The target is ATP synthase subunit delta from Cytophagales, and the binder is a nanobody; each chain is numbered sequentially from its first residue.

Target sequence: MSELRVASRYAKSLIELAEEKGVLEQVHEDMKLFTSVVSQNRGFQMLLRNPIVKSDKKLAVINGVFKGKVNEMTLAFYNIVARKNRESLLEFIATEFEKQYNLKKGIQRASITSAAPLSAALRQQIGEKLANETGKTIQLEEMIDPSLIGGFVLKVGDKQIDSSVKYSLRKLKNNFKDNSYINKL

Starting nanobody sequence: QVQLVETGGGLVQPGGSLRLSCAASGFTFSHYGAGWARQVPGKGLEWVSYINVLDNIDYQDSVKGRFTISRDNAKSTVYLQMNSLKPEDTAVYYCATSHHDPRRGGRVNSWGQGTQVTVSS

Backbone model:
């Protein structure tokens, strides 16, 4: 609980400063990159959590990975966190940043699971329908599950679904059960 | 607007080579991992190769030693060099980008529209 509260405060402070300096979108992409590196590189995650390795060494690795790939404010932020010996929180800070960013921007995350990639036209249609039903900007991500027999599974955020949203999702799902559409995937 | 465009597909004889390219636009390409999946007739979609944001590379066992993935961040492009092609490599090849490794259940941020590769006598 206290670690989540600390991570939330760091994320809030970084969002406010980045917005003030006109680099919010760049810093947002940098936080996504951090999550990607940690999720795809176990050695890096273990290094950040290792209490025996000194913060200076962890910071040297952080700089080696991210210098030239992220905004200078993002790098400075990593230095501030590491100087407080809180580099193990960086993953949670990145997660909190995304949550607070989406809330600030009125962004609703949604995912669709299908047997094959969706056409660009269908992705746009799904995105527009979800935006109309939620009143939010939609961030649509795709997952592939080859075991799906037909159709797709649509998940919208943390289940913030009212009757009108559920109704629209069911209508959209029914429109996808056409065999010709599935074969085009 | 996020866009991925594959090129370089075509008809080739067994033992031949093709080089696929995927040009990305509308986002900071270097912050994403990139990869190739293929829709094999009768087998559904399968992942072929992935290169993450730290340039670590993974290949499906059936293409190791024959296919090489690479990326050029300055050109926002990912490539797939396909050598020693076999009839079973016949598929529609899709480019994809992600913040997570999609071969481990990660989400895909963007898909291309696909390019046909046909390996036939």
């Amino acid at each position: 609980m206290s670690e989540l509260r600390v991570a939330s405060r760091y994320a809030k402070s970084l969002i406010e400063l980045a917005e003030e300096k006109g680099v919010l979108e760049q810093v947002h992409e940098d936080m996504k990159l951090f999550t990607s590196v940690v999720s795809q590189n176990r050695g890096f995650q273990m290094l950040l959590r290792n209490p025996i390795v000194k913060s200076d060494k962890k910071l040297a690795v952080i700089n080696g990975v991210f210098k030239g790939k992220v905004n200078e404010m993002t790098l400075a932020f990593y230095n501030i966190v590491a100087r407080k010996n809180r580099e193990s929180l960086l993953e949670f800070i990145a997660t909190e940043f995304e949550k607070q960013y989406n809330l600030k921007k009125g962004i609703q995350r949604a995912s669709i699971t299908s047997a094959a990639p969706l056409s660009a036209a269908l992705r746009q249609q799904i995105g527009e329908k979800l935006a109309n039903e939620t009143g939010k900007t939609i961030q649509l991500e795709e997952m592939i599950d080859p075991s799906l027999i037909g159709g797709f599974v649509l998940k919208v955020g943390d289940k913030q679904i009212d009757s009108s949203v559920k109704y629209s999702l069911r209508k959209l799902k029914n429109n996808f059960k056409d065999n010709s559409y599935i074969n085009k995937l | 607007q996020v866009q991925l465009v594959e090129t370089g597909g075509g008809l080739v004889q067994p033992g031949g080579s093709l080089r696929l390219s995927c040009a990305a636009s509308g986002f900071t390409f270097s912050h994403y991992g990139a990869g190739w999946a293929r829709q094999v007739p009768g087998k559904g979609l399968e992942w072929v190769s992935y290169i993450n944001v730290l340039d670590n590379i993974d290949y499906q066992d059936s293409v190791k030693g024959r296919f090489t993935i690479s990326r050029d961040n300055a050109k926002s492009t990912v490539y797939l060099q396909m050598n020693s092609l076999k009839p079973e490599d016949t598929a529609v090849y899709y480019c994809a980008t992600s913040h997570h490794d999609p071969r481990r259940g990660g989400r895909v941020n963007s898909w291309g529209q696909g390019t046909q590769v046909t390996v036939s006598s």

Every effect described here is judged by how a structure prediction model rates the interface, so structures and outcomes alike are computed, not measured.

The first mutant carries R107L, a change in CDR3. The interface with the target after R107L is plausibly far less stable, going by the prediction, so the starting design remains the incumbent. In that design, R107 forms a salt bridge with the target's E141 and lies against E141 and M143, although the target's R109, of like charge, is also close. Leucine can still offer bulk but no charge, and losing the salt bridge may be part of the cost. The model finds no clear placement for L107, so its new contacts cannot be read.

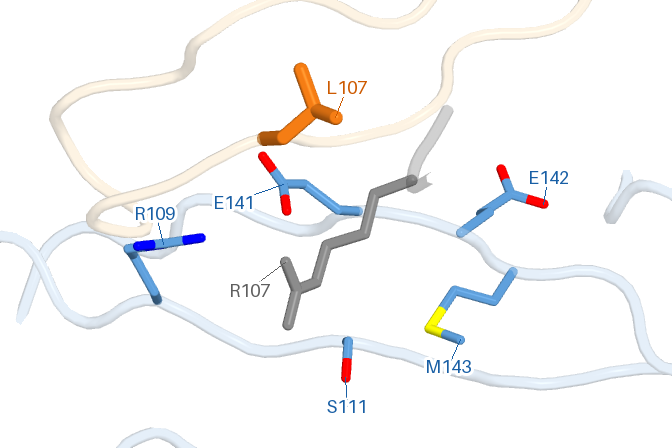
R107L laid onto the earlier pose, with the old side chain in gray, the new one in orange and the target's R109, S111, E141, E142 and M143 in blue. Throughout, dashed lines are the polar contacts of just the one model drawn; the discussion ignores those that don't recur across predictions.

The next mutant has L54P, in CDR2. L54P is worth a look, because it is predicted to impair binding to the target severely; the incumbent stays. L54 rests on the target's V37, in a helix, and N41, in a loop. Proline is smaller and stiffer than leucine, so it probably fills this greasy spot less well and may disturb the loop's shape. No dependable pose emerges for P54 to confirm that.

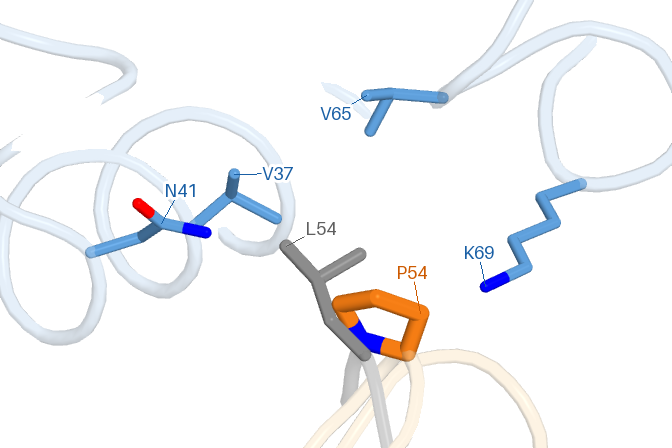
L54P laid onto the earlier pose, beside the target's V37, N41, V65 and K69.

Now N109L, near the end of CDR3. With N109L in place, predicted binding to the target is stronger than for the incumbent, and this mutant takes over that role. Position 109 holds the target's R123 through a backbone hydrogen bond, which is there before and after. The asparagine side chain has no listed partner, so swapping it probably gives up little. Elsewhere, the side chain of H31 gains a hydrogen bond to the backbone of the target's E29. The contacts do not show how L109 itself helps.

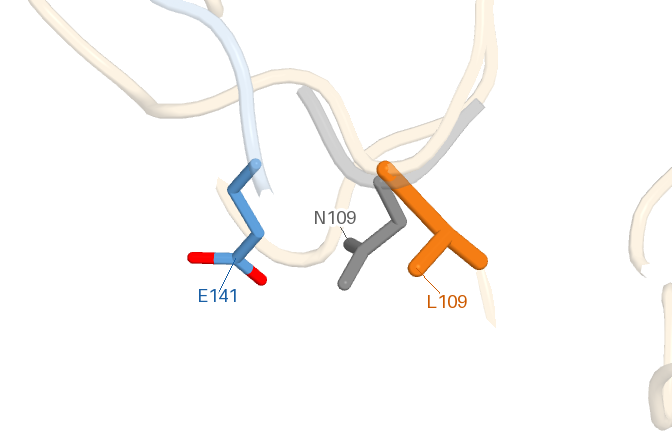
N109L, with the target's E141.

A triple mutant follows: Y50N in CDR2, with H99R and R107Q in CDR3. Introduce the three together and what you get is a large predicted decline in binding, so the incumbent holds. Before the changes, Y50 hydrogen-bonds to and packs against the target's Q40, H99 lies on K32 and makes backbone hydrogen bonds to S36, S39 and Q40, and R107 hydrogen-bonds to S111 while covering E141 and M143. H99R would bring a positive charge towards K32, which is also positive, a likely source of strain. With no settled pose and three changes at once, the blame cannot be divided.

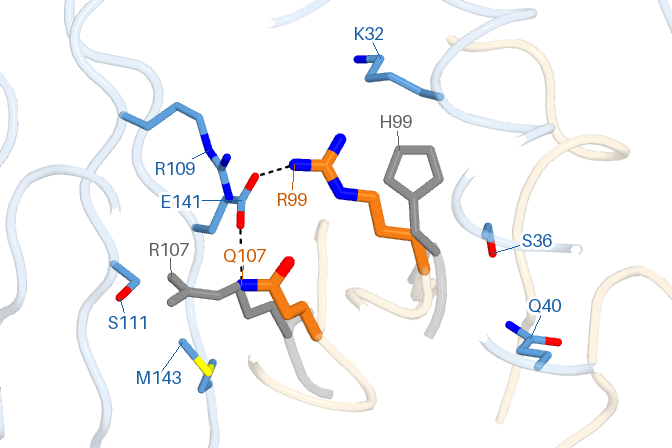
H99R and R107Q, near the target's K32, S36, Q40, R109, S111, E141 and M143.

Another triple mutant combines T28I and G33E in CDR1 with L54V in CDR2. Together they leave the predicted hold of the binder on the target, versus the incumbent, much looser, and nothing is carried forward. T28 only grazes the target's E29, and G33 only grazes Q40, while L54 makes fuller contact with V37 and N41. Valine is shorter than leucine and may reach less far, and glutamate puts a bulky charge where there was no side chain. The model gives no reliable placement for any of the three, so their shares stay unknown.

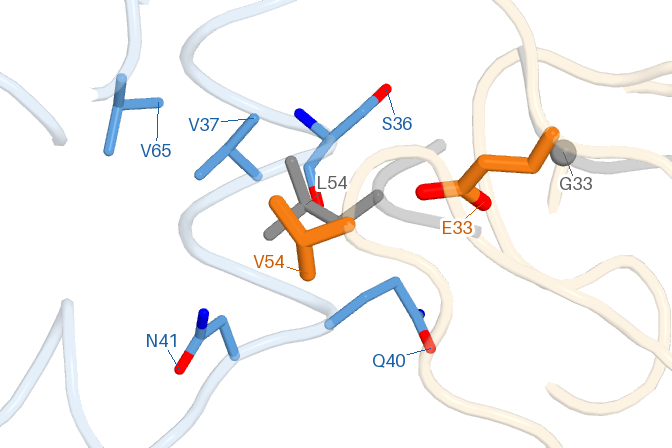
L54V and G33E, near the target's S36, V37, Q40, N41 and V65.

R107L now returns, this time on the incumbent with L109. The interface with the target after R107L is plausibly far less stable again, by the model's reckoning, and the incumbent is unchanged. Here R107 hydrogen-bonds to the target's S111 and lies over E141 and M143, with the positive residues R109 and K155 nearby. Leucine escapes that repulsion but cannot make the side-chain hydrogen bond, a plausible loss. Its own contacts cannot be read with any confidence.

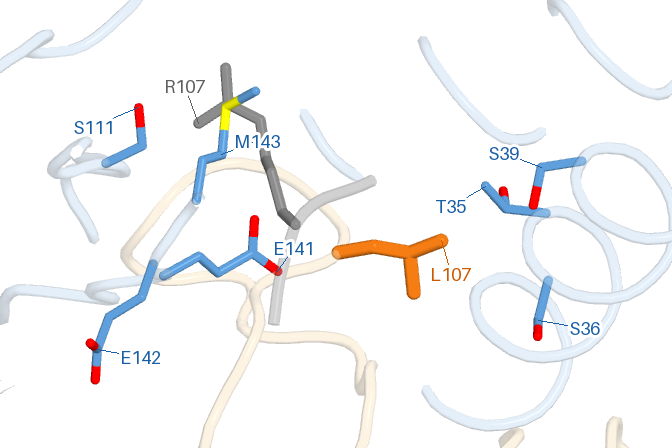
R107L laid onto the earlier pose, among the target's T35, S36, S39, S111, E141, E142 and M143.

Three neighbouring CDR3 changes come next: G105T, R107P and V108W. The trio is worth a look, because it is predicted to impair binding to the target badly, and the incumbent survives. This time the pose is readable. T105 gains contact with the target's D145, P107 still covers E141 and M143, and W108 keeps its backbone pairing with E142. What goes missing is R107's hydrogen bond to S111, V108's packing on E142 and L109's backbone hydrogen bond to R123. Those losses may outweigh the one gain, though no single change can be held responsible.

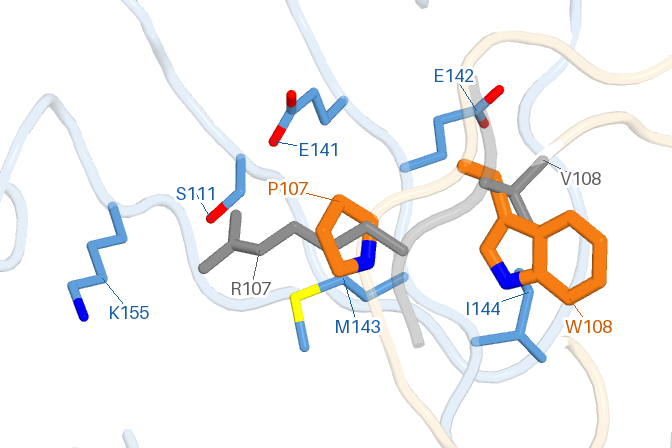
R107P and V108W, near the target's S111, E141, E142, M143, I144 and K155.

The following mutant joins T28S in CDR1 to R107Y and V108P in CDR3. With all three in place, predicted binding to the target is far weaker than for the incumbent, which stays put. V108 pairs backbone to backbone with the target's E142, and proline is poorly suited to such pairing, so V108P is a reasonable suspect. Tyrosine also lacks the charge of R107, while serine is a close relative of T28. Without a trustworthy pose, suspicion is as far as this goes.

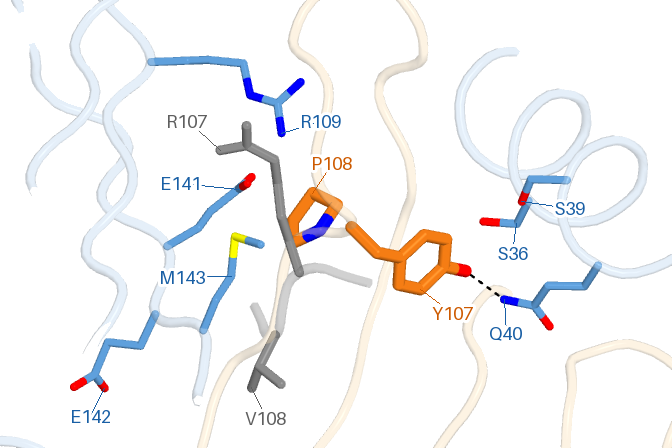
R107Y and V108P, near the target's S36, S39, Q40, R109, E141, E142 and M143.

Next are G33H in CDR1, L54M in CDR2 and S110E in CDR3. Introduce this set and what you get is a steep predicted decline in binding; the incumbent remains. G33 and S110 sit at the margins, near the target's Q40 and R123, while L54 presses on V37 and N41. Glutamate could in principle suit the positive R123, and methionine is nonpolar like leucine, so the bulk of histidine in place of glycine may be the harder fit. The pose is too uncertain to test that idea.

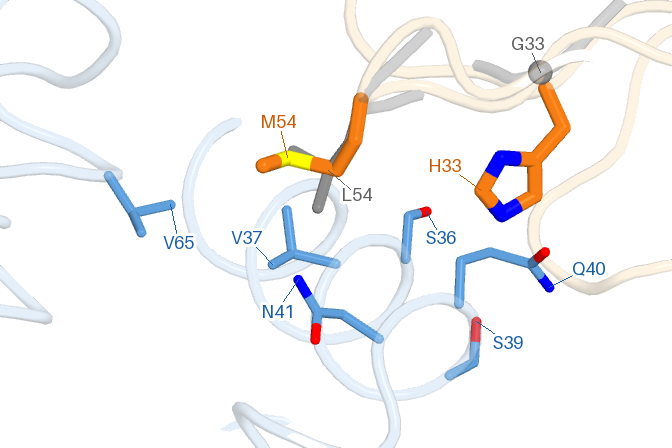
L54M and G33H, near the target's S36, V37, S39, Q40, N41 and V65.

N52L is a lone change in CDR2. It leaves the predicted hold of the binder on the target, versus the incumbent, very much tighter, and this mutant becomes the new incumbent. Residue 52 lies against the target's Q40 both before and after. Asparagine makes no listed hydrogen bond there, so the larger, nonpolar leucine probably improves the packing at little polar cost. Around it, T28 gains a hydrogen bond to E29, H31 a backbone hydrogen bond to S36, and V53 contact with Q40. In exchange, H99 loses its backbone hydrogen bond to S36, and H100 its hydrogen bond to S39.

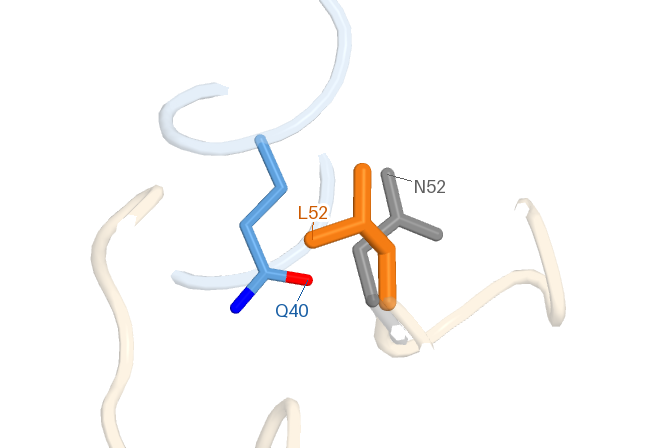
N52L, against the target's Q40.

On this new background, R107L appears once more. The interface with the target after R107L is plausibly far less stable, the model predicts, and the incumbent is kept. R107 again has its salt bridge with the target's E141 and its contact with M143, with R109 close by. As before, leucine cannot replace the charge pairing, which may contribute to the drop, and its placement is unresolved.

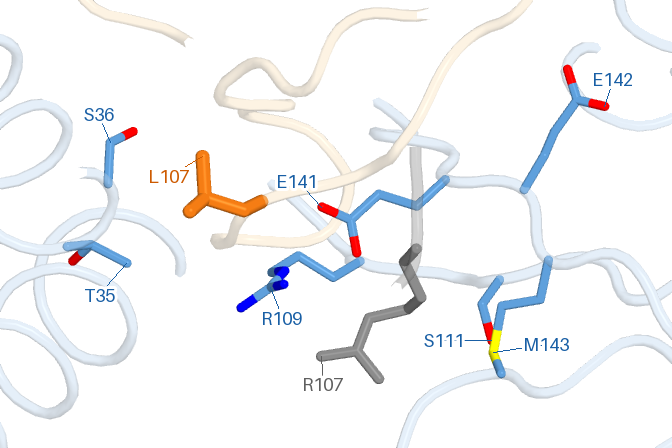
R107L laid onto the earlier pose, among the target's T35, S36, R109, S111, E141, E142 and M143.

T28I is now tried alone in CDR1. It is worth a look, because it is predicted to impair binding to the target, clearly though not drastically, and the incumbent stands. T28 hydrogen-bonds to the target's E29; I28 can only lie against it. A nonpolar side chain is probably a poor partner for a charged glutamate. H31 also loses its hydrogen bond to the E29 backbone, L54 its contact with V65, and V108 its contact with E142, while H99 gains contact with S36.

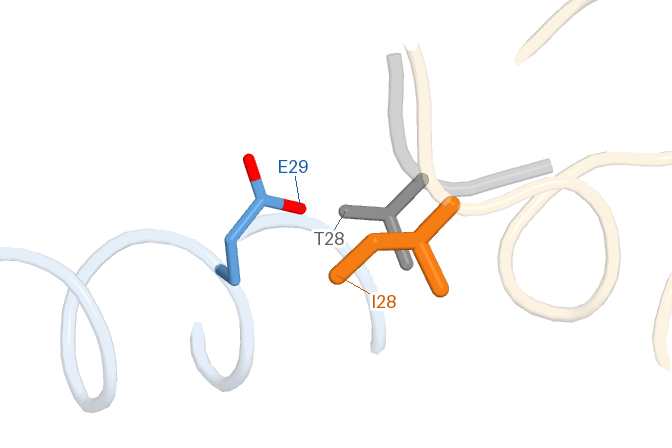
T28I, beside the target's E29.

H99F changes the middle of CDR3. With H99F in place, predicted binding to the target is far weaker than for the incumbent, which is retained. H99 lies on the target's K32, hydrogen-bonds to S36 and makes a backbone hydrogen bond to Q40. F99 still covers K32, adds contact with S36 and has backbone hydrogen bonds to S36, S39 and Q40. On paper that looks like more contact, not less, so the contacts do not explain the result.

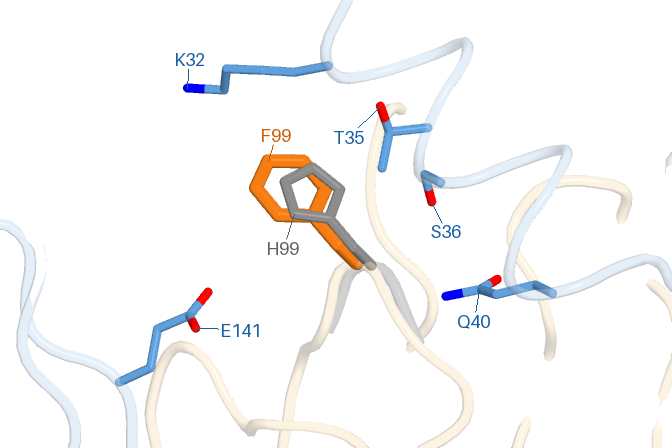
H99F, near the target's K32, T35, S36, Q40 and E141.

Three changes arrive together: D55G in CDR2, with H99L and R107L in CDR3. Introduce them and what you get is a predicted improvement in binding, and the triple mutant becomes the incumbent. Residue 55 has no steady contact with the target either way. L99 stays on K32 with backbone hydrogen bonds to S39 and Q40, and L107 stays on E141 and M143 without the salt bridge. Perhaps nonpolar packing makes up for the lost charge pairing in this setting. The same R107L fails alone, so its company seems to matter, but whether H99L, D55G or both make the difference is not shown.

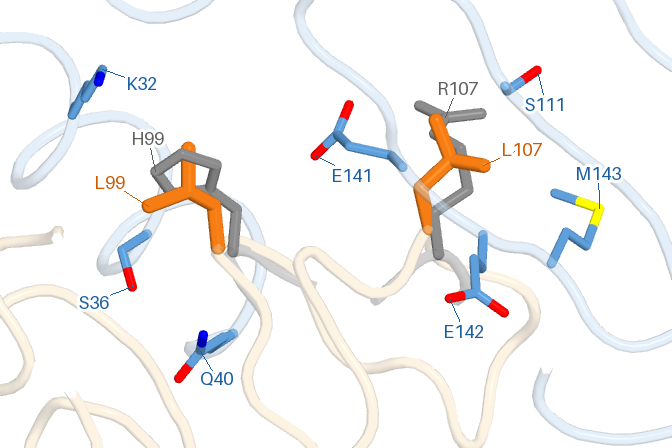
H99L and R107L, near the target's K32, S36, Q40, S111, E141, E142 and M143.

L99P then alters the newly placed leucine. It leaves the predicted hold of the binder on the target, versus the incumbent, far looser, so the incumbent is not replaced. L99 covers the target's K32 and makes backbone hydrogen bonds to S39 and Q40; P99 keeps only the one to Q40. H31 gains a hydrogen bond to E29 and H100 one to S39, but these evidently do not compensate. The smaller, stiffer proline probably gives up too much at this central position.

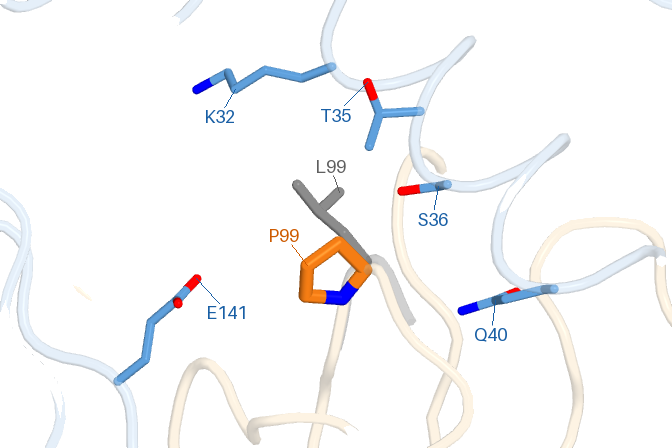
L99P, near the target's K32, T35, S36, Q40 and E141.

The best design overall is therefore the mutant carrying N109L, N52L, D55G, H99L and R107L, predicted to bind far better than the starting nanobody: QVQLVETGGGLVQPGGSLRLSCAASGFTFSHYGAGWARQVPGKGLEWVSYILVLGNIDYQDSVKGRFTISRDNAKSTVYLQMNSLKPEDTAVYYCATSLHDPRRGGLVLSWGQGTQVTVSS

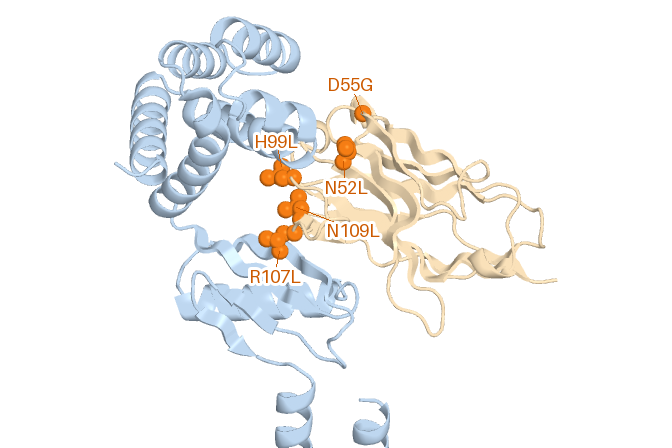
The whole final complex, with the target in pale blue, the binder in pale orange and the side chains that differ from the start as orange spheres.

What does this target want from a binder? The predictions favor a nonpolar CDR2 laid on the helix around V37 and Q40. Leucine at 52 is the clearest gain, and leucine at 54 is worth keeping: proline fails there alone, while valine and methionine fail only in company. At 28, a small side chain able to hydrogen-bond suits E29 better than isoleucine does.

In CDR3, residue 99 needs to cover K32 while its backbone holds S39 and Q40. Leucine does this in the best design, whereas phenylalanine and proline each fare badly alone. Position 107 depends on its surroundings: arginine can pair with E141, and leucine is favored only alongside H99L and D55G, so it is best judged in combination. Residues 108 and 109 hold E142 and R123 through their backbones, with leucine favored at 109. L45, Y94 and W111 cover P117, I144 or both; they are never varied, so keeping them is the cautious choice.

The predictions advise most firmly against proline at 54 and 99. Changes at 33, 105, 108 and 110 appear only in failing groups, which is a reason for care, not a verdict on any one of them.